# Variants of a minibinder against UPF0102 protein BL0935

The target was UPF0102 protein BL0935 from Bifidobacterium longum: MGDRNLTPKQFGALGEQYAAAWLEEHGWTTLSRNWHTRYGELDIVMLNPEYTVVFVEVKSRRSMHYGYPQEAITPAKQHNLRKAACDWLLDRRNRVPHSAVRFDVVTIVLRVGRPLVHHIENAF

The starting design was a 69-residue minibinder: MKKLKEIEKLSLKEAKKIVKKDSPKAYKELLKQLKKLNISSDSFPSLQVKDGKYVALFEDGKVIYLEIN

Predicted structure:
Amino acid sequence: MGDRNLTPKQFGALGEQYAAAWLEEHGWTTLSRNWHTRYGELDIVMLNPEYTVVFVEVKSRRSMHYGYPQEAITPAKQHNLRKAACDWLLDRRNRVPHSAVRFDVVTIVLRVGRPLVHHIENAF
Amino acid sequence: MKKLKEIEKLSLKEAKKIVKKDSPKAYKELLKQLKKLNISSDSFPSLQVKDGKYVALFEDGKVIYLEIN
Repeated sequence: MGDRNLTPKQFGALGEQYAAAWLEEHGWTTLSRNWHTRYGELDIVMLNPEYTVVFVEVKSRRSMHYGYPQEAITPAKQHNLRKAACDWLLDRRNRVPHSAVRFDVVTIVLRVGRPLVHHIENAF
Repeated sequence: MKKLKEIEKLSLKEAKKIVKKDSPKAYKELLKQLKKLNISSDSFPSLQVKDGKYVALFEDGKVIYLEIN
């Protein structure tokens, strides 16, 4: 049941919604979604069961054609995401006990049936 | 001054210089935490400051918070 008429924005939002729910089913807690900073947007910020604050970048795709290396985030984007993460961490509203910070990538492949989830921990 | 604290690449040596200039107390605490967390001298932290607080975020996920006061 893929919606082939979705705009790129709608398609990305579905992927983000699915990724957050999938991580929550695995015991993670959503702290923020679509957090805007002057350096860009943080897609999902989660707290995992090990008390790590995880900044999750979500990619939505329609194809499973071999893509492990294609999940890499450019160095420029990595720097911006790290700056955005620092802004998030310094905001008093976002205080949460944590021992570490991590950046992950989750790719959601929309297909006939259940979406495929590919989770890269410590992506950068 | 604030833009320098937000540069994209900052060696640990450069980060130490910034913190030392802003607050000798924070510098002493930084050295203590670097030793406690066993952070490599070759690291490149992301350093940011807001409202008298620093965060230093390291490549391996370690994080240090400092008060400037």

All structures here were modelled, and every effect on binding was predicted rather than measured.

The target site included a helical face (H79, R82, K83, C86, L89 and L90), a strand running from A100 to F103, and loops carrying Y39, R95 and H98. The starting binder presented three strands and a loop. Its second strand laid V55 and L57 against the target helix, while its third made a backbone hydrogen bond from G61 to target V101. Each step was compared with the working design, meaning the best variant up to that point.

Step 1. E8K reversed the charge of a binder loop residue that rested on target H79 and made a backbone hydrogen bond to it. V49T changed a first-strand residue that grazed target L90. Predicted binding after these mutations was weaker, so the starting design was kept. The variant had no reliable bound pose, and the effects of the charge reversal and the added hydroxyl could not be separated.

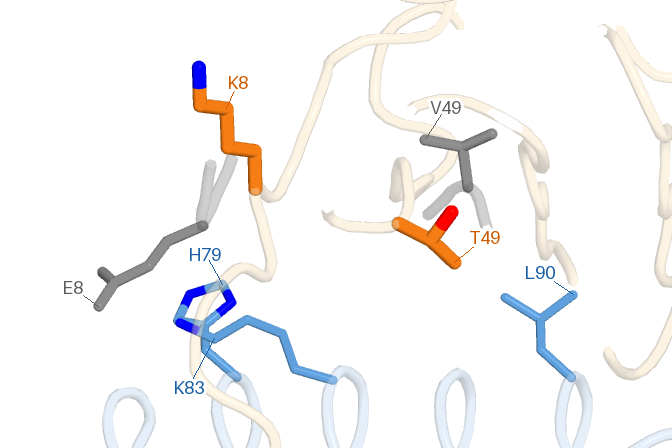
E8K and V49T overlaid on the earlier pose, with old side chains gray, new ones orange, and target H79, K83 and L90 blue. Throughout, dashed lines are the polar contacts of just the one model drawn; the text counts only contacts that most of the models share.

Step 2. V55I, F58Q and Y65H came together. Binder V55 had sat against target C86 and L90, F58 had brushed target R82, and Y65 had both touched and hydrogen-bonded to target H98. Versus the working design, the variant was predicted to bind far worse and was dropped. It could not be placed with confidence. The shorter histidine may have missed target H98, though either strand-two mutation could also have contributed.

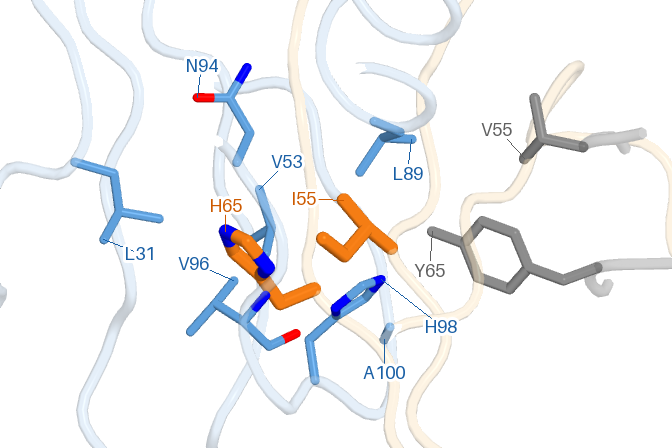
V55I and Y65H overlaid on the earlier pose, near target L89, V96, H98 and A100.

Step 3. K9R altered a binder loop residue lying against target H79, and Y65M replaced the partner of target H98. Predicted binding to the target was greatly reduced, and neither mutation was kept. No dependable pose emerged. Since K9R preserved the charge, losing the tyrosine's ring and hydroxyl seemed the likelier cause.

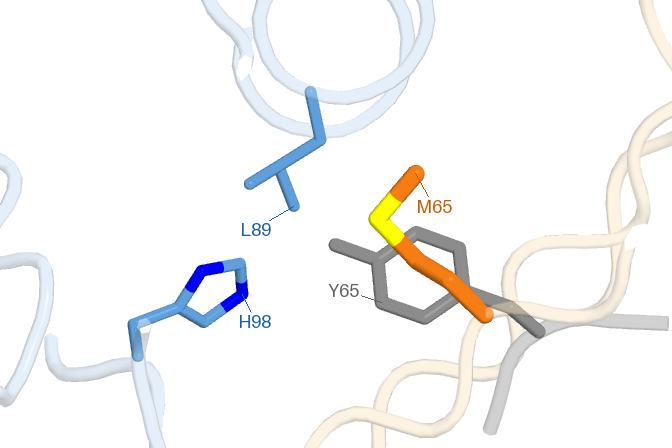
Y65M beside target L89 and H98.

Step 4. K53Q removed a positive charge close to target R95, while V55H replaced the valine on target C86 and L90. Binding after the pair was computed to be much weaker, and the working design stood. The new contacts were uncertain. Any relief from charge repulsion was perhaps outweighed by putting a larger, polar ring on a nonpolar patch.

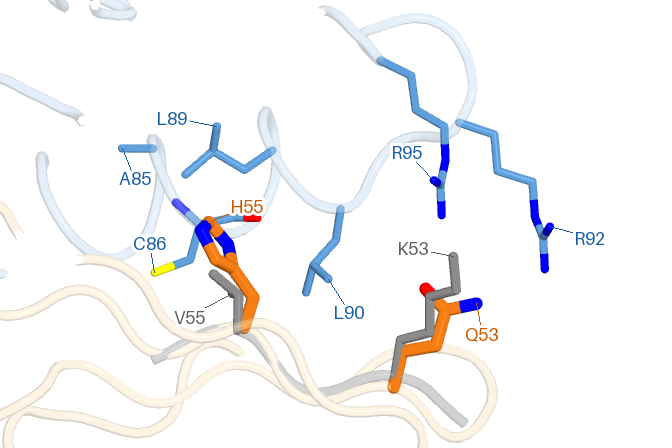
V55H and K53Q overlaid on the earlier pose, with target C86, L90 and R95.

Step 5. V49L and Y54R changed two binder strand residues that each made only glancing contact with target L90. Against the working design, this variant was expected to bind far worse and was set aside. It gave no trustworthy pose, and such light contacts did not explain the loss. The binder's own sheet may have been disturbed.

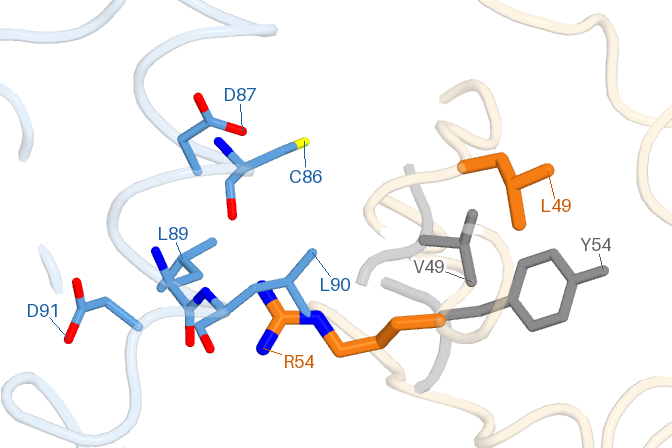
Y54R and V49L overlaid on the earlier pose, with target D87, L90 and D91.

Step 6. I7P changed a binder loop residue with no steady target contact, and S46T added a methyl group to a first-strand serine that skimmed target R82 and C86. Predicted binding to the target improved greatly, and this became the working design. Binder P7 now rested on target Y39 and K83, and binder T46 on target C86. Proline restricts a loop's backbone, and threonine favors strands while offering more surface than serine, so either could have helped.

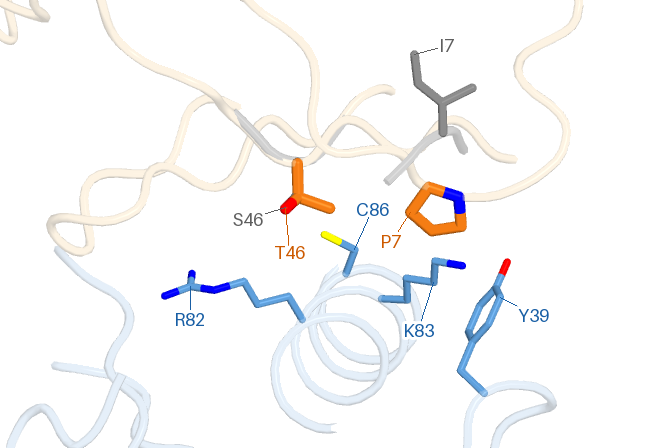
I7P and S46T with target Y39, R82, K83 and C86, the old binder overlaid on the new pose.

Step 7. P7L replaced the proline on target Y39 and K83, T46S trimmed the threonine on target C86, and L57R replaced a leucine nestled among target C86, V101 and F103. Modelled binding after the three was much weaker, and all were discarded. No reliable pose was found. A charge in the leucine's nonpolar seat was a plausible cause, possibly compounded by the lost threonine methyl.

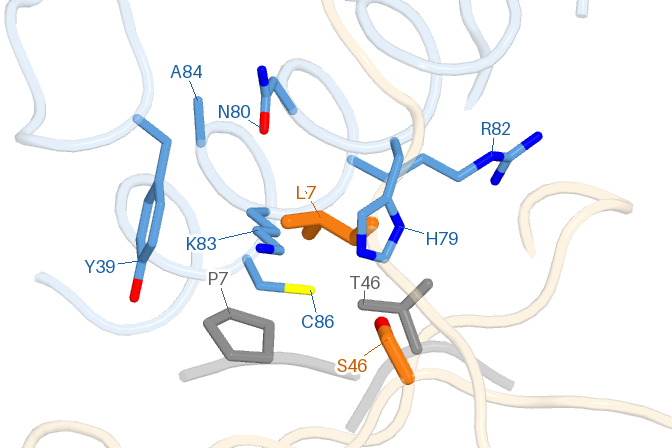
P7L and T46S overlaid on the earlier pose, with target Y39, R82, K83 and C86.

Step 8. T46S again shortened the residue on target C86, this time with L47F, at a position that had no steady target contact. Versus the working design, the pair was predicted to bind far worse and was not kept. Neither S46 nor F47 of the binder held a contact with the target. That suggested the threonine's methyl mattered, although the bulkier phenylalanine might also have strained the fold.

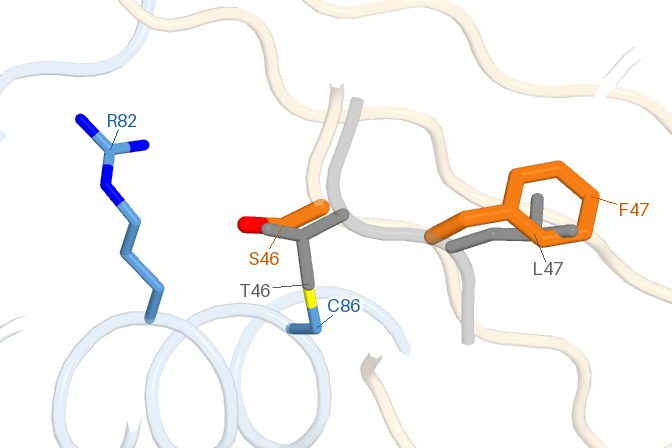
T46S and L47F with target R82 and C86.

Step 9. T46W put a large ring in place of the threonine on target C86. G61Y gave a side chain to the glycine whose backbone bonded to target V101. Computed binding to the target fell sharply, leaving the working design unchanged. Binder W46 lay on target H79 and R82 instead of C86. Binder Y61 kept the backbone bond, touched target A100, R102 and N122, and hydrogen-bonded to the last of these. The added contacts apparently did not make up for a poorer fit, perhaps around target C86.

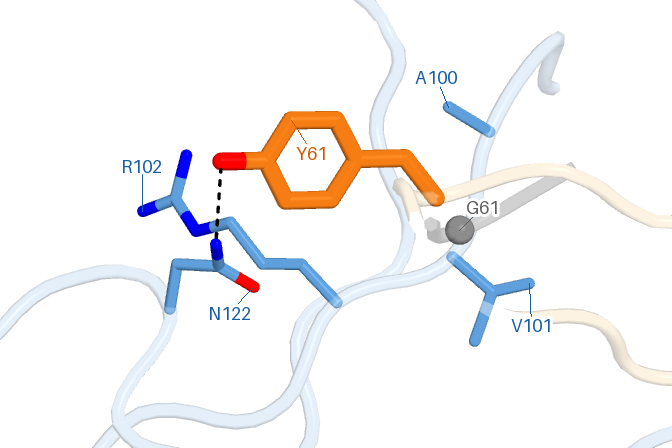
G61Y with target A100, V101, R102 and N122.

Step 10. L57I moved the branch point of the side chain touching target C86, V101 and F103, and F58K replaced a ring that just reached target R82. Predicted binding after these mutations was much weaker, and both were dropped. The pose was unresolved. Isoleucine may have fitted poorly despite being nonpolar, or the binder may have needed F58 for its own packing.

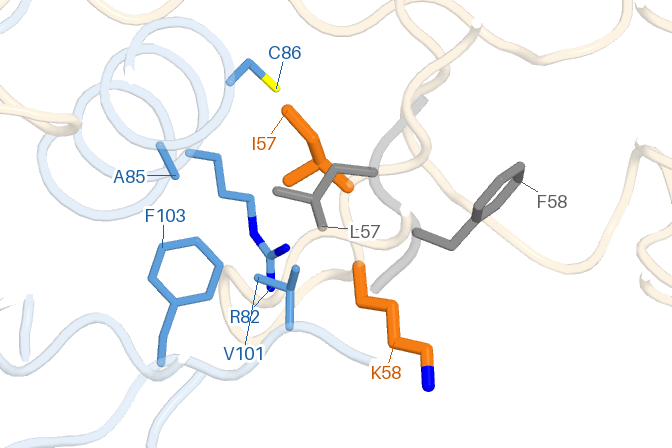
L57I and F58K overlaid on the earlier pose, with target R82, C86, V101 and F103.

Step 11. E6R changed a binder loop glutamate that, in the working design, lay on target Y39 and formed a salt bridge with target K83. Y54W enlarged a ring grazing target L90. The variant was modelled to bind far worse than the working design and was rejected. Its placement was uncertain, but arginine would probably have turned the attraction to target K83 into repulsion.

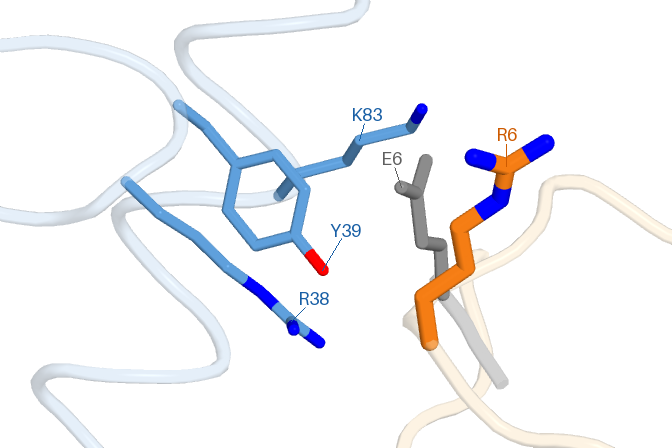
E6R with target R38, Y39 and K83.

Step 12. E6D shortened the acid paired with target K83, and Y65G removed the side chain that met target H98. Expected binding to the target was greatly reduced, so neither was carried forward. No convincing pose remained. Glycine could not supply the tyrosine's contacts and tends to destabilize strands, while aspartate may have been too short for the salt bridge.

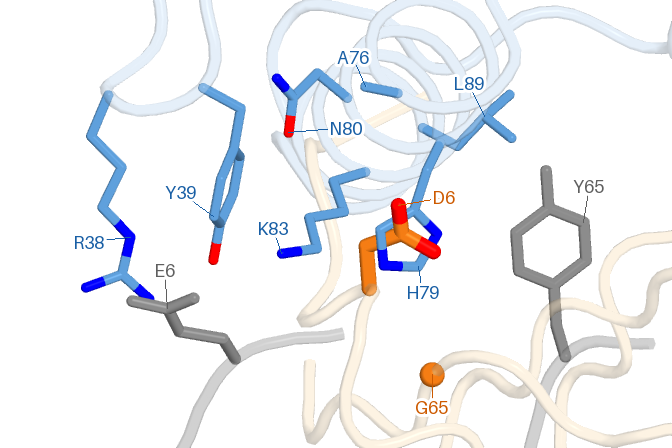
E6D and Y65G overlaid on the earlier pose, with target Y39, K83 and L89.

Step 13. K5W changed a binder loop residue in faint contact with target R38 and Y39, and Y65K replaced the tyrosine on target H98. Binding after the pair was predicted to be much weaker, and the working design stayed. The new contacts could not be assigned. Histidine, methionine, glycine and lysine at binder position 65 had now all accompanied large losses, which pointed to a need for tyrosine, though none was tested alone.

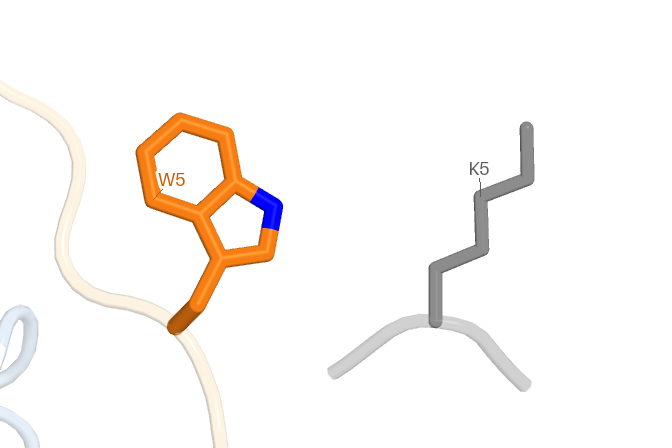
K5W overlaid on the earlier pose, with no target residue near enough to draw.

Step 14. L57E put an acid where leucine had met target C86, V101 and F103, and G61L enlarged the glycine bonded to target V101. Relative to the working design, the variant was computed to bind far worse and was discarded. It lacked a dependable pose. Burying a carboxylate against nonpolar groups is costly, making L57E the more likely cause.

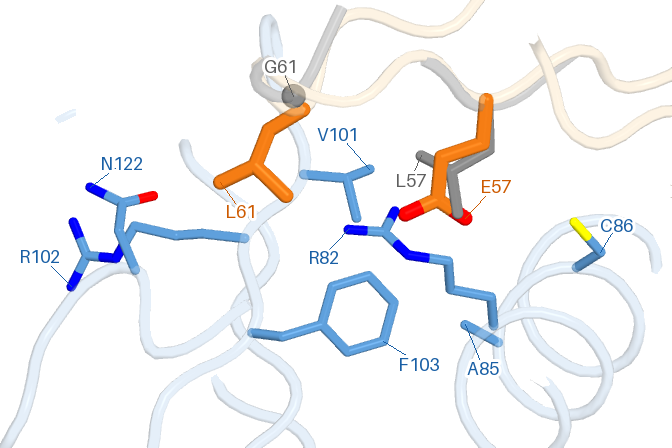
L57E and G61L overlaid on the earlier pose, with target C86, V101, R102 and F103.

Step 15. L57R placed a positive charge at that same leucine position, while I64V shortened a third-strand residue with no steady target contact. Predicted binding to the target dropped steeply, and neither mutation was kept. Again the binder could not be placed reliably. With both charges faring badly at binder position 57, the patch around target V101 and F103 appeared to need a nonpolar partner.

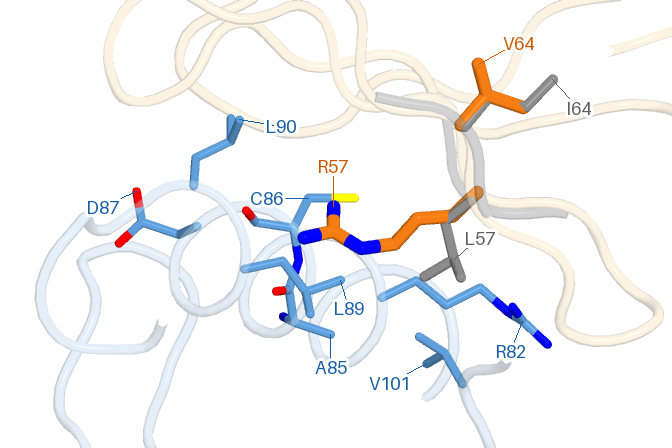
L57R and I64V overlaid on the earlier pose, with target C86, L89 and V101.

Step 16. P7D replaced the proline on target Y39 and K83, and F58Y added a hydroxyl to the ring brushing target R82. Modelled binding after these mutations was much weaker, so the working design held. There was no clear pose to explain why. Aspartate might have paired with target K83, but it may also have been repelled by the binder's neighboring E6 and E8, and F58Y could not be excluded.

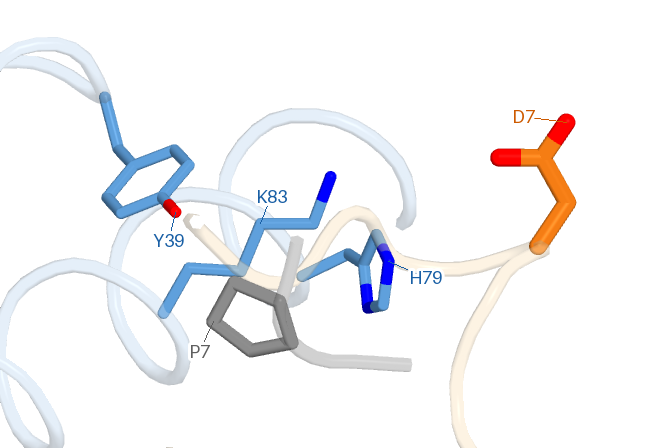
P7D overlaid on the earlier pose, with target Y39, H79 and K83.

Step 17. P7L exchanged the proline on target Y39 and K83 for leucine, and G61K replaced the glycine bonded to target V101. Versus the working design, the pair was predicted to bind better, and both were carried forward. Binder K61 kept the backbone bond and lay against target R102 and N122. Binder L7 only grazed target H79, and binder Q48 lost a contact with target L90. The gain therefore seemed more likely to come from lysine's long side chain, despite sharing a charge with target R102.

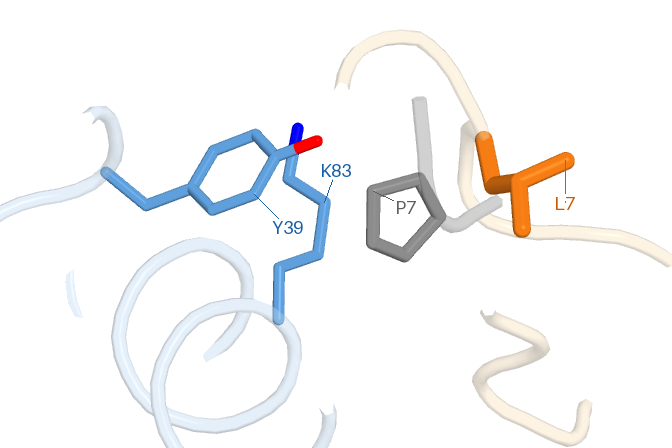
P7L with target Y39 and K83.

Step 18. L7P restored proline where leucine had grazed target H79, and F44S changed a loop residue with no steady target contact. Q48G removed a side chain that hydrogen-bonded to target Y39 and rested on target C86. Predicted binding to the target improved, and this became the working design. Binder P7 met target Y39, K83 and C86, G48 lightly touched target C86 and L90, and S44 made no steady contact. Binder E6 regained its contact with target Y39 and its salt bridge to target K83, and binder V63 reached target A100. Meanwhile, binder T46 lost target K83 and binder L57 lost target F103. Proline may have reseated the loop, with glycine making room, but no mutation was isolated.

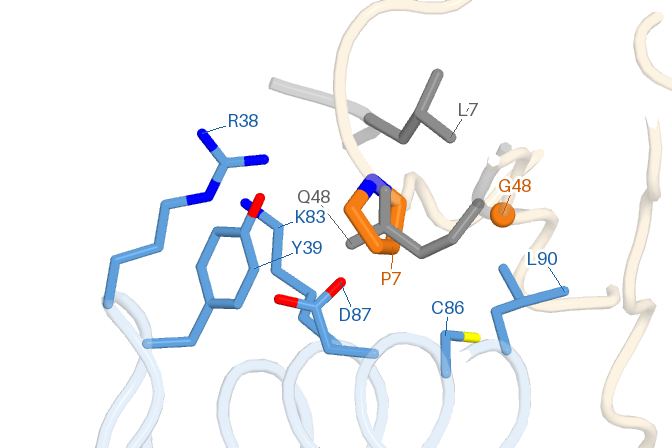
L7P and Q48G with target Y39, K83, C86 and L90.

The best design overall came from step 18: MKKLKEPEKLSLKEAKKIVKKDSPKAYKELLKQLKKLNISSDSSPTLGVKDGKYVALFEDKKVIYLEIN

It differed from the start by I7P, F44S, S46T, Q48G and G61K. Its interface was modelled with confidence, and it was predicted to bind far better than the starting design.

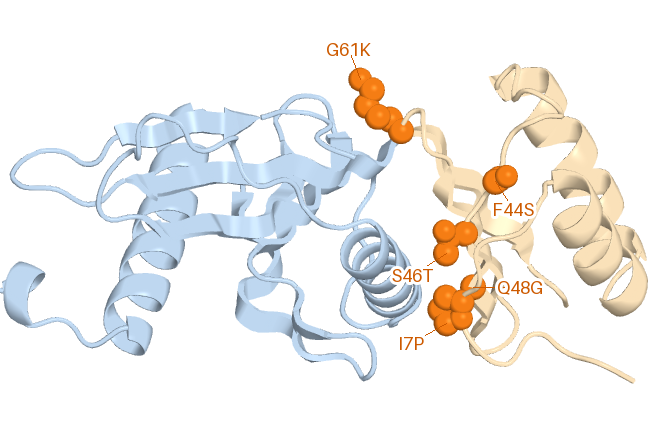
The final complex, with the target pale blue, the binder pale orange, and side chains that differ from the start as orange spheres.

The predictions favored a compact, largely nonpolar surface centered on target C86. Binder T46 lay against target R82 and C86, V55 against target C86 and L90, and L57 against target C86, L89 and V101. Along the target strand, they favored a backbone bond from binder position 61 to target V101, with lysine adding side-chain contact. Beyond it, binder V63 covered target A100 and V101, and binder Y65 offered a ring and a hydrogen bond to target H98. In the binder loop, the best combination was glutamate at 6, bridging to target K83, beside proline at 7 on target Y39, although leucine at 7 was tolerated alongside K61. At the rim, binder K50 paired with target D91.

Because mutations always came in groups, the warnings about single positions remained inferences. The predictions argued against a charge at binder position 57, a larger residue at 55, serine or tryptophan at 46, aspartate at 7, and replacing E6 or Y65. They also favored keeping binder Y54 and F58, whose substitutions always accompanied large losses even though both hardly touched the target.